Student: The target is the anaerobic benzoate catabolism transcriptional regulator from Bacillota.

Target sequence: MQDELRWVADSIRTLRKAKGMTQEQLAEKAEISASQLAKIETYIRVVGMKTYVKLLTAMNISVKDFFTYSDRSSQEITLQDQIGHLFHDCDEKELTLLLCSIDGIKKGIRQYEKL

Starting binder: SLLMYLVNPFIPFANIFMYRARGFPGIYRQADDVRRELEELRRSGNVDGDKLRELVDRLLDIEQKILDAQ

The two are predicted to dock like this:
């Protein structure tokens, strides 16, 4: 239960940042207070589904976007998307280790290609 | 893209609604039905946009029923 609530709140922050929106900009478009959105993103206030849908709409994320992605999932899934999915359920310790490991591998690959 | 992060948010809401509806067997069953259909869509790898919209609308209705029952 707590992990699901945290995941939902984290998705709002992630999507907002990906859209290049401030909390104030998103809150205004979603017709909620910036204080309410800040509390949602910091796990102080539990976001309801009605508000979650309003936030998605304010970010111009629609059912059409889901459908377009679904059409891609069997034919156009990128390696970046697949890599992103690997980290979906990772905690902070796991992410830290993965970042260090991946950075080392990436540097090694680049050095090998110079030879 | 961002859509890969959205594939899962509705399963968490269905689980939350099942928890909230523990005292209301009819509402609980409705949330569990939606959860199972969302998981089937996830496993299929082919998310029908019309079906997803239907499931989201059902979750919104379930949330309102929970609020009304409380």
């Amino acid at each position: 239960m707590q992990d699901e609530l945290r995941w939902v709140a984290d998705s709002i922050r992630t999507l907002r940042k990906a859209k290049g929106m401030t909390q104030e900009q998103l809150a205004e478009k979603a017709e909620i207070s910036a204080s309410q959105l800040a509390k949602i993103e910091t796990y102080i206030r539990v976001v309801g589904m009605k508000t979650y849908v309003k936030l998605l709409t304010a970010m111009n994320i629609s059912v059409k976007d889901f459908f377009t992605y679904s059409d891609r999932s069997s034919q156009e899934i990128t390696l970046q998307d697949q890599i992103g999915h690997l980290f979906h359920d990772c905690d902070e310790k796991e992410l830290t280790l993965l970042l260090c490991s991946i950075d080392g591998i990436k540097k090694g690959i680049r050095q090998y290609e110079k030879l | 893209s961002l859509l890969m992060y959205l594939v899962n948010p509705f399963i968490p809401f269905a689980n939350i609604f099942m928890y909230r509806a523990r005292g209301f067997p009819g509402i609980y069953r409705q949330a569990d039905d939606v959860r199972r259909e969302l998981e089937e869509l996830r496993r299929s790898g082919n998310v029908d946009g019309d079906k997803l919209r239907e499931l989201v609308d059902r979750l919104l209705d379930i949330e309102q029923k929970i609020l009304d029952a409380q």

All structures and changes in binding here are computed predictions, unconfirmed by measurement. What does Leu6Phe/Ile16Val do to the binder?

Tutor: It is predicted to bind about as well, so the starting design stays. In a shifted pose, binder Phe6 keeps target Phe66 but loses Leu15, while the shorter Val16 keeps target Leu5 but loses Met1. New contacts, from binder Tyr5 to target Thr14 and binder Phe13 to target Leu5, may compensate.

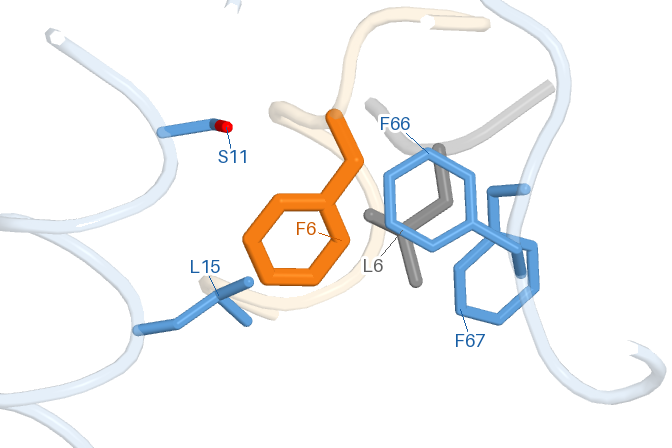
Leu6Phe near target Leu15 and Phe66, with the old side chain in gray overlaid on the new pose, the new one orange and target residues blue. Only one of the repeated predictions is pictured each time, with dashes for its possible hydrogen bonds; the text counts only contacts that most of the models share.

Student: What about Val47Trp?

Tutor: This variant is predicted to bind better and becomes the best design so far. In a binder loop, Val47 only grazes target Phe67, whereas tryptophan rests against target His85. Its broad ring probably offers more packing surface, though the pose also shifts and binder Asn15 loses its hydrogen bond to target Glu4.

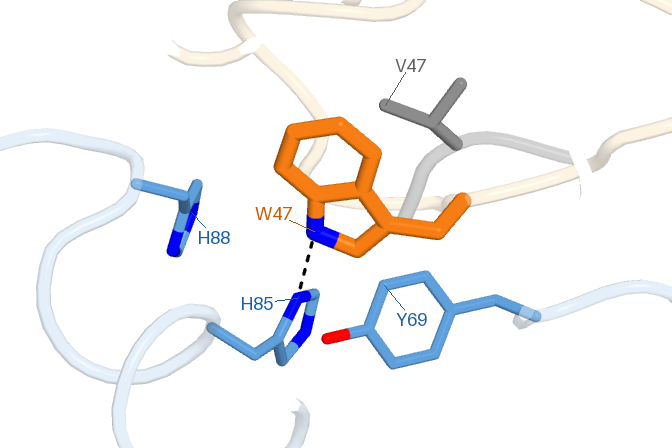
Val47Trp with target Tyr69, His85 and His88, the old binder overlaid on the new pose.

Student: With Trp47 in place, how does Ser44His/Asp50Tyr/Leu60Tyr fare?

Tutor: It is predicted to bind worse. Binder positions 44 and 50 have no lasting target contact before or after. Tyr60 meets target Met49 and Lys50 as leucine does, but binder Glu63 loses its hydrogen bond to the target's Lys50 backbone. The larger ring may disturb that neighboring bond, although its effect is not isolated.

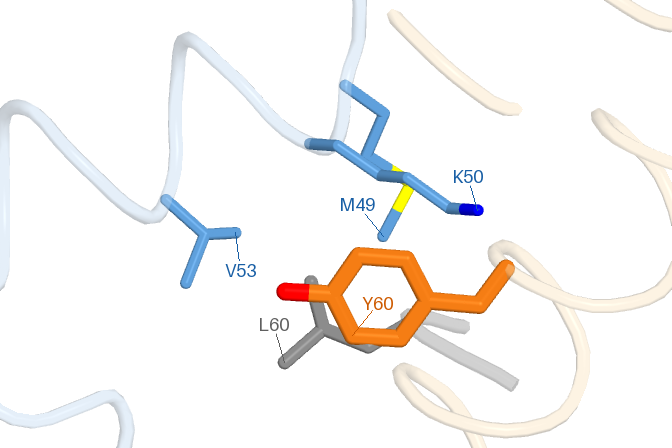
Leu60Tyr beside target Met49, Lys50 and Val53.

Student: And Tyr5Phe/Pro9Thr/Arg53Ala?

Tutor: The prediction is worse binding. As the pose shifts, binder position 5 gains target Trp7, Ser11, Thr14 and Leu15, and Thr9 sits more firmly against target Trp7 and Tyr52 than proline does. Binder position 53 trades target Phe67 for Lys64. Losing the long arginine might cost something, but the contacts do not clearly explain the decline.

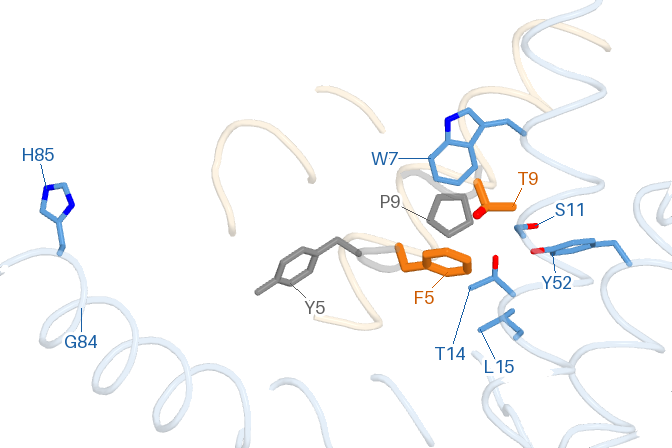
Tyr5Phe/Pro9Thr among target Trp7, Ser11, Thr14, Leu15 and Tyr52.

Student: What happens with Pro12Met/Gly49Phe/Leu59Ile?

Tutor: It is predicted to bind far worse, and cannot be placed reliably on the target. Beforehand, binder Pro12 lies against target Glu4 and Trp7, binder Gly49 brushes target Phe67, and binder Leu59 contacts target Met49. Added bulk or altered branching could spoil any of these fits.

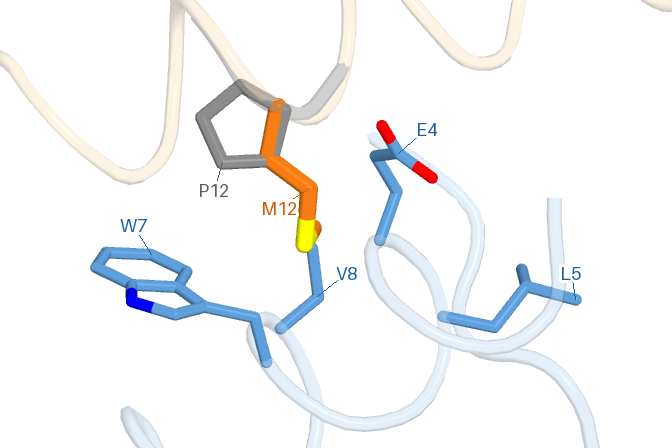
Pro12Met overlaid on the earlier pose, near target Glu4, Leu5, Trp7 and Val8.

Student: How about Leu3Ile/Met4Glu/Asn15Tyr?

Tutor: Far worse binding is predicted, with no dependable pose. In the best design so far, binder Leu3 skims target Thr14, Met4 meets target Leu15, and Asn15 meets target Glu4. Glutamate would put a charge beside a hydrophobic leucine, a plausible penalty, but the other mutations may matter too.

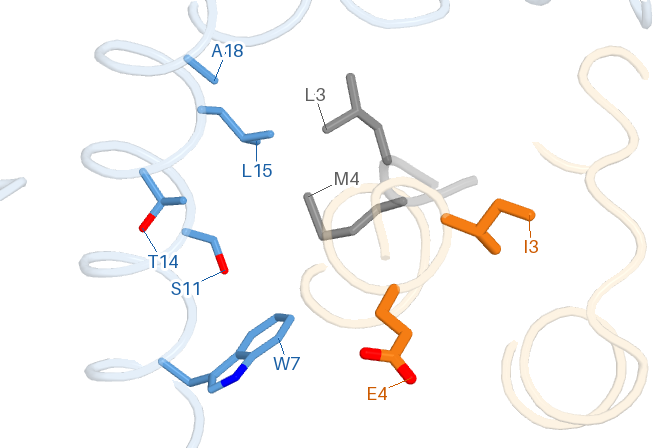
Leu3Ile/Met4Glu with target Thr14, Leu15 and Ala18.

Student: What does Leu6Pro/Gly49Ala give?

Tutor: This one is predicted to bind worse. The pose changes, and binder position 6 leaves the target's hydrophobic Ile61 and Phe66 for Tyr69 and Ser70. Binder position 49 swaps a faint contact with target Phe67 for one with Lys64. Proline lacks leucine's reach and a backbone hydrogen bond donor, so both packing and helix shape may suffer.

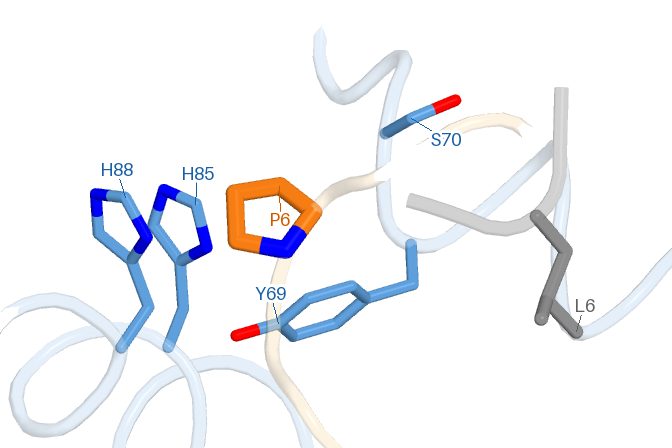
Leu6Pro near target Tyr69 and Ser70, the old binder overlaid on the new pose.

Student: And Ser1Leu/Gly49Met?

Tutor: It is predicted to bind much worse, and its placement is uncertain. Binder Ser1 has no stable target contact to lose, while Gly49 lies just within reach of target Phe67. Every replacement of that glycine so far accompanies a decline, which may mean little room there, though none is tested alone.

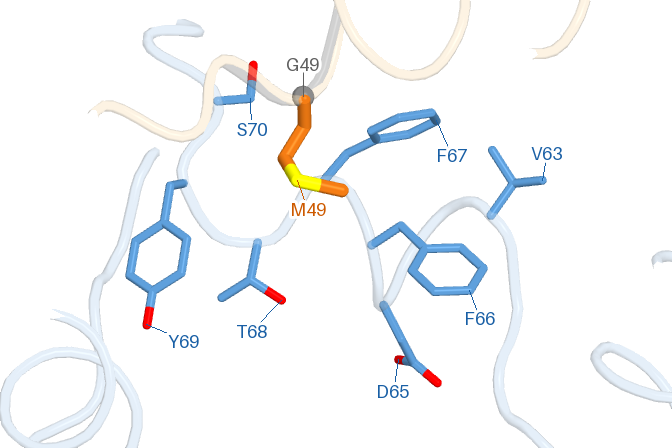
Gly49Met overlaid on the earlier pose, near target Val63, Phe66 and Phe67.

Student: What does Tyr19Gln do by itself?

Tutor: The variant is predicted to bind worse. Glutamine still reaches target Met1, but the pose moves. Binder Pro12 exchanges target Trp7 for Val8, Ile16 loses target Glu4, and Glu63 loses target Gly48, although Asn15 regains its hydrogen bond to target Glu4. An aromatic face probably suits methionine better than a polar amide does.

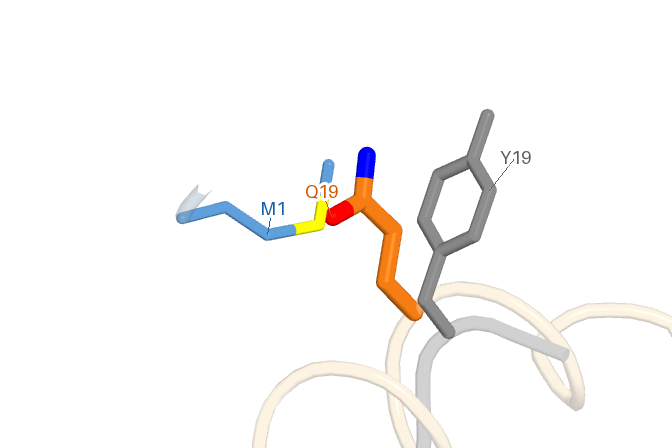
Tyr19Gln beside target Met1.

Student: How does Pro9Val/Phe10Gln compare?

Tutor: It is predicted to bind far worse, with no trustworthy complex to inspect. Before the mutations, binder Pro9 lightly touches target Trp7 and Tyr52, and Phe10 rests on target Met49. Making that hydrophobic contact polar is a likely cost, but valine's part cannot be separated.

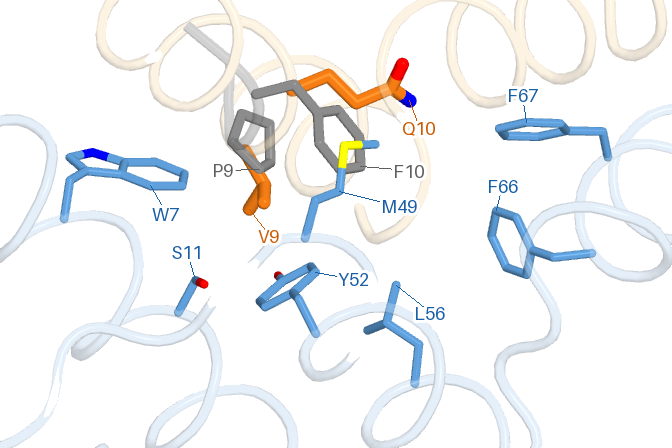
Pro9Val/Phe10Gln with target Trp7, Met49 and Tyr52.

Student: What about Leu6Phe/Tyr19Phe/Leu59Ala?

Tutor: Binding is predicted to be far worse, and the pose is unresolved. Binder Leu6 normally contacts target Ile61 and Phe66, Tyr19 contacts target Met1, and Leu59 contacts target Met49. Leu6Phe appears in an earlier neutral variant and Phe19 keeps its ring, so suspicion falls tentatively on alanine's lost packing surface.

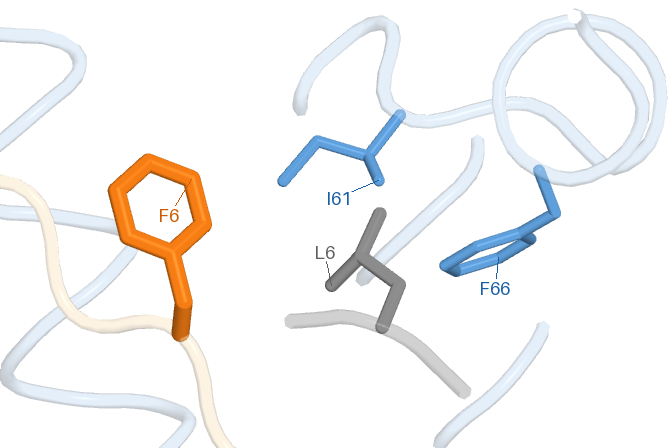
Leu6Phe overlaid on the earlier pose, beside target Ile61 and Phe66.

Student: And Asn8Gln alone?

Tutor: It is predicted to bind far worse, without a reliable pose. Binder Asn8 only grazes target Trp7, and glutamine carries the same amide on a chain one carbon longer. That faint contact does not explain so large a drop.

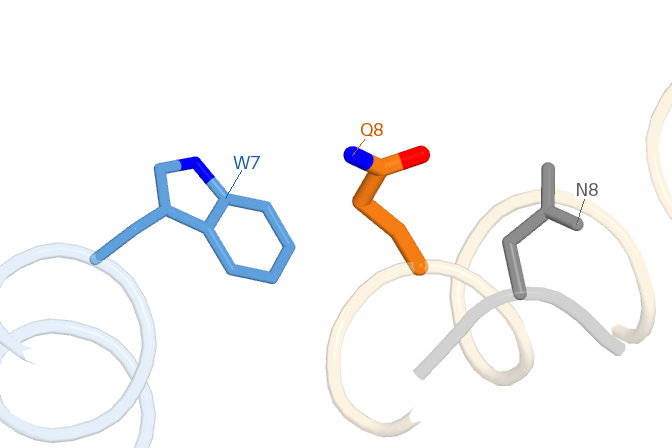
Asn8Gln next to target Trp7.

Student: What comes of Pro9Thr/Pro12Arg/Arg53Glu?

Tutor: This variant is predicted to bind better, and its mutations join Trp47 in the best design so far. Binder Arg12 keeps proline's contacts with target Glu4 and Trp7 and adds a salt bridge to that glutamate. Thr9 settles against target Trp7 and Tyr52, hydrogen bonding to the tryptophan. Binder position 53 moves from target Phe67 to Lys64 as the pose shifts. Complementary charges and removing prolines from a helix could both help, but no mutation earns the credit alone.

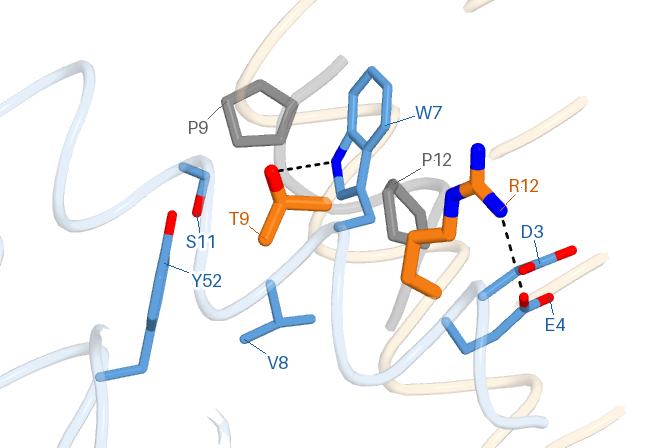
Pro9Thr/Pro12Arg with target Glu4, Trp7 and Tyr52.

Student: From there, what does Arg12His/Phe13Val/Asp48His do?

Tutor: It is predicted to bind worse. Binder His12 makes a hydrogen bond to target Glu4 in place of the salt bridge. Phe13 spans target Val8, Gly48, Met49 and Tyr52, whereas valine scarcely reaches Val8 and Met49. Binder His48 picks up a light touch on target Phe67, but Phe17 loses target Met49 and Glu63 loses its bond to the target's Lys50 backbone. Lost aromatic packing and charge pairing are both plausible causes.

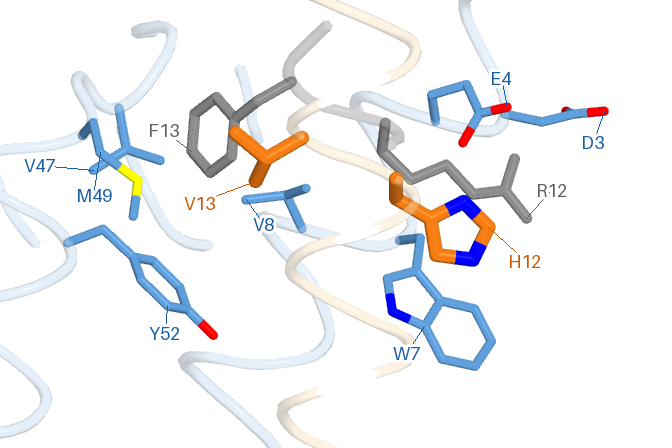
Arg12His/Phe13Val among target Glu4, Trp7, Val8, Met49 and Tyr52.

Student: How does Asn8Gln/Trp47Ile fare?

Tutor: Better binding is predicted, making this the best design so far. Binder Gln8 lies against target Trp7, as Asn8 does by this stage. Ile47 gives up tryptophan's contact, now with target Phe67, while binder Glu53 gains target Val63. These contacts leave the gain largely unexplained. Given the earlier result for Asn8Gln alone, its effect seems to depend on the surrounding sequence and pose.

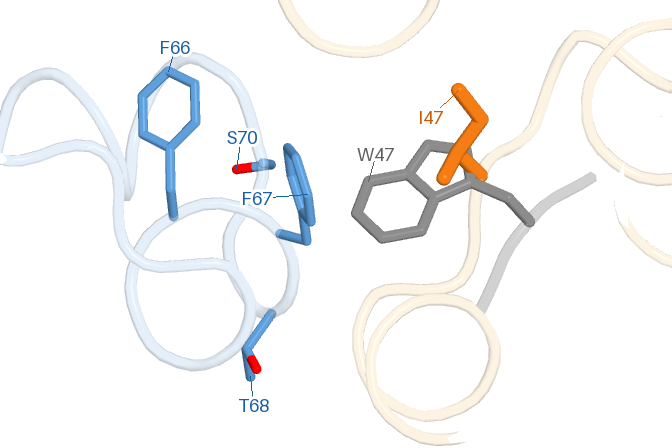
Trp47Ile near target Phe66, Phe67, Thr68 and Ser70.

Student: And Arg12Ile/Tyr19Ile/Gly49Trp?

Tutor: That variant is predicted to bind far worse. Binder Ile12 touches target Glu4, Trp7 and Val8 but cannot form the salt bridge. Binder Asn15 also loses target Glu4, and Thr9 loses its packing against target Trp7. Ile19 still meets target Met1, while Trp49 finds no consistent partner. The lost polar interactions with Glu4 probably contribute, though all three mutations could matter.

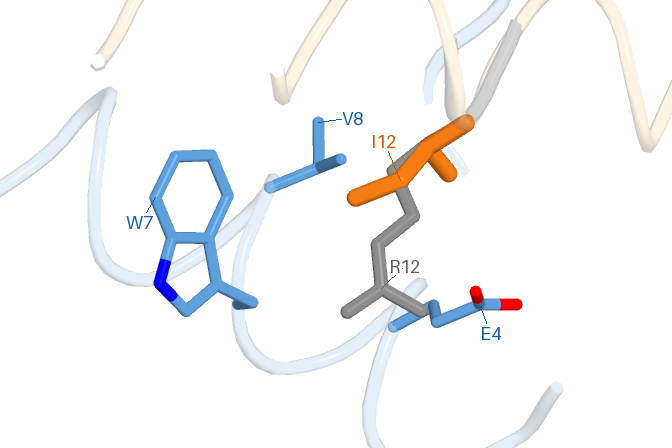
Arg12Ile with target Glu4, Trp7 and Val8, the old binder overlaid on the new pose.

Student: What about Tyr5Val/Phe10Met?

Tutor: It is predicted to bind worse. Binder Tyr5 covers target Trp7, Ser11, Thr14 and Leu15, but valine reaches only Ser11. Met10 retains phenylalanine's partners, target Met49 and Tyr52. Binder Leu2 and Leu6 gain contacts while Leu60 and Glu63 lose some. The likeliest reading is that valine is too small to cover this stretch of target helix, though losing the ring at 10 may also count.

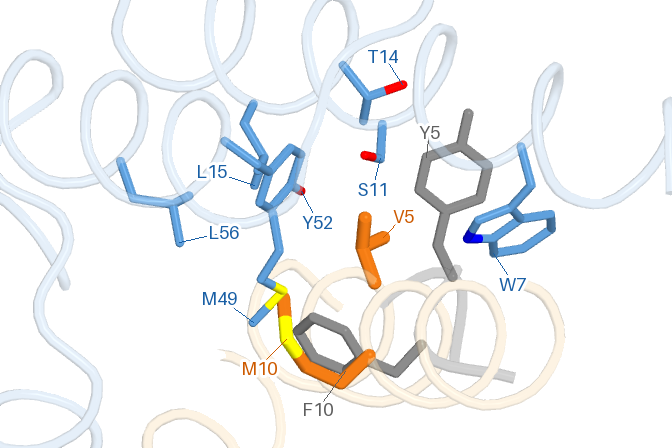
Tyr5Val/Phe10Met with target Trp7, Ser11, Thr14, Leu15, Met49 and Tyr52.

Student: What does Leu3Pro/Tyr5Phe/Asn46Val do?

Tutor: It is predicted to bind better and is carried forward. Binder Pro3 keeps target Phe66, Phe5 keeps all of tyrosine's partners, and position 46 still lacks a steady contact. Elsewhere, binder Leu6 and Leu52 gain target Phe66, and Phe10 gains target Val63. Closer hydrophobic packing may explain the improvement, but Tyr5Phe also appears in an earlier losing variant, so the credit belongs to the combination.

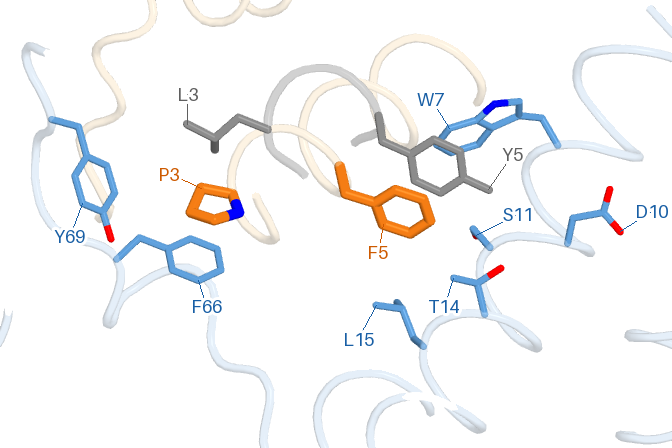
Leu3Pro/Tyr5Phe with target Trp7, Ser11, Thr14, Leu15 and Phe66.

Student: Which design is best overall?

Tutor: That last variant, which is predicted to bind far better than the start and has a confidently modelled interface. It carries Leu3Pro/Tyr5Phe/Asn8Gln/Pro9Thr/Pro12Arg/Asn46Val/Val47Ile/Arg53Glu.

Final binder: SLPMFLVQTFIRFANIFMYRARGFPGIYRQADDVRRELEELRRSGVIDGDKLEELVDRLLDIEQKILDAQ

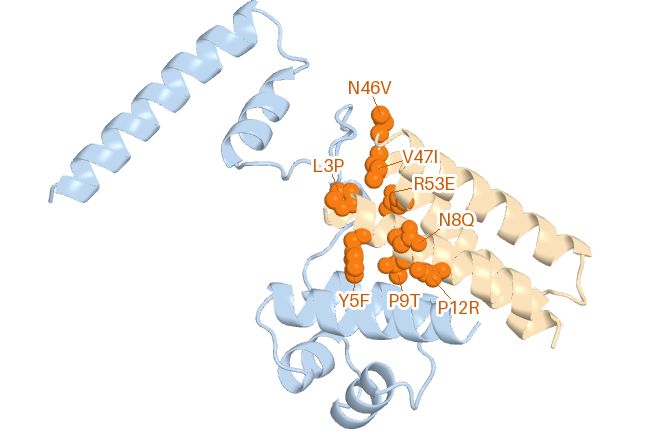
The whole final complex, with the target pale blue, the binder pale orange and side chains that differ from the start as orange spheres.

Student: So what does this target want from a binder?

Tutor: The predictions favor a hydrophobic face with well-placed polar partners. On the binder's first helix, that means aromatic rings at 5, against target Trp7 and Leu15, at 10 and 13, against target Met49 and Tyr52, and at 19, against target Met1. Binder Leu2, Pro3 and Leu6 cover target Phe66, and Gln8 and Thr9 meet target Trp7. Target Glu4 is best served by a positive Arg12 and a hydrogen-bonding Asn15.

On the binder's third helix, the aliphatic Val56, Leu59 and Leu60 gather around target Met49. Binder Glu63 hydrogen bonds to the backbone of target Met49 and Lys50, and the acidic Asp50 and Glu53 face target Lys64, with Asp50 forming a salt bridge.

The predictions disfavor shrinking those aromatics or swapping them for glutamine, giving up Arg12, and replacing binder Gly49. Most of that evidence comes from combined mutations, and the same mutation can fare differently once its neighbors change.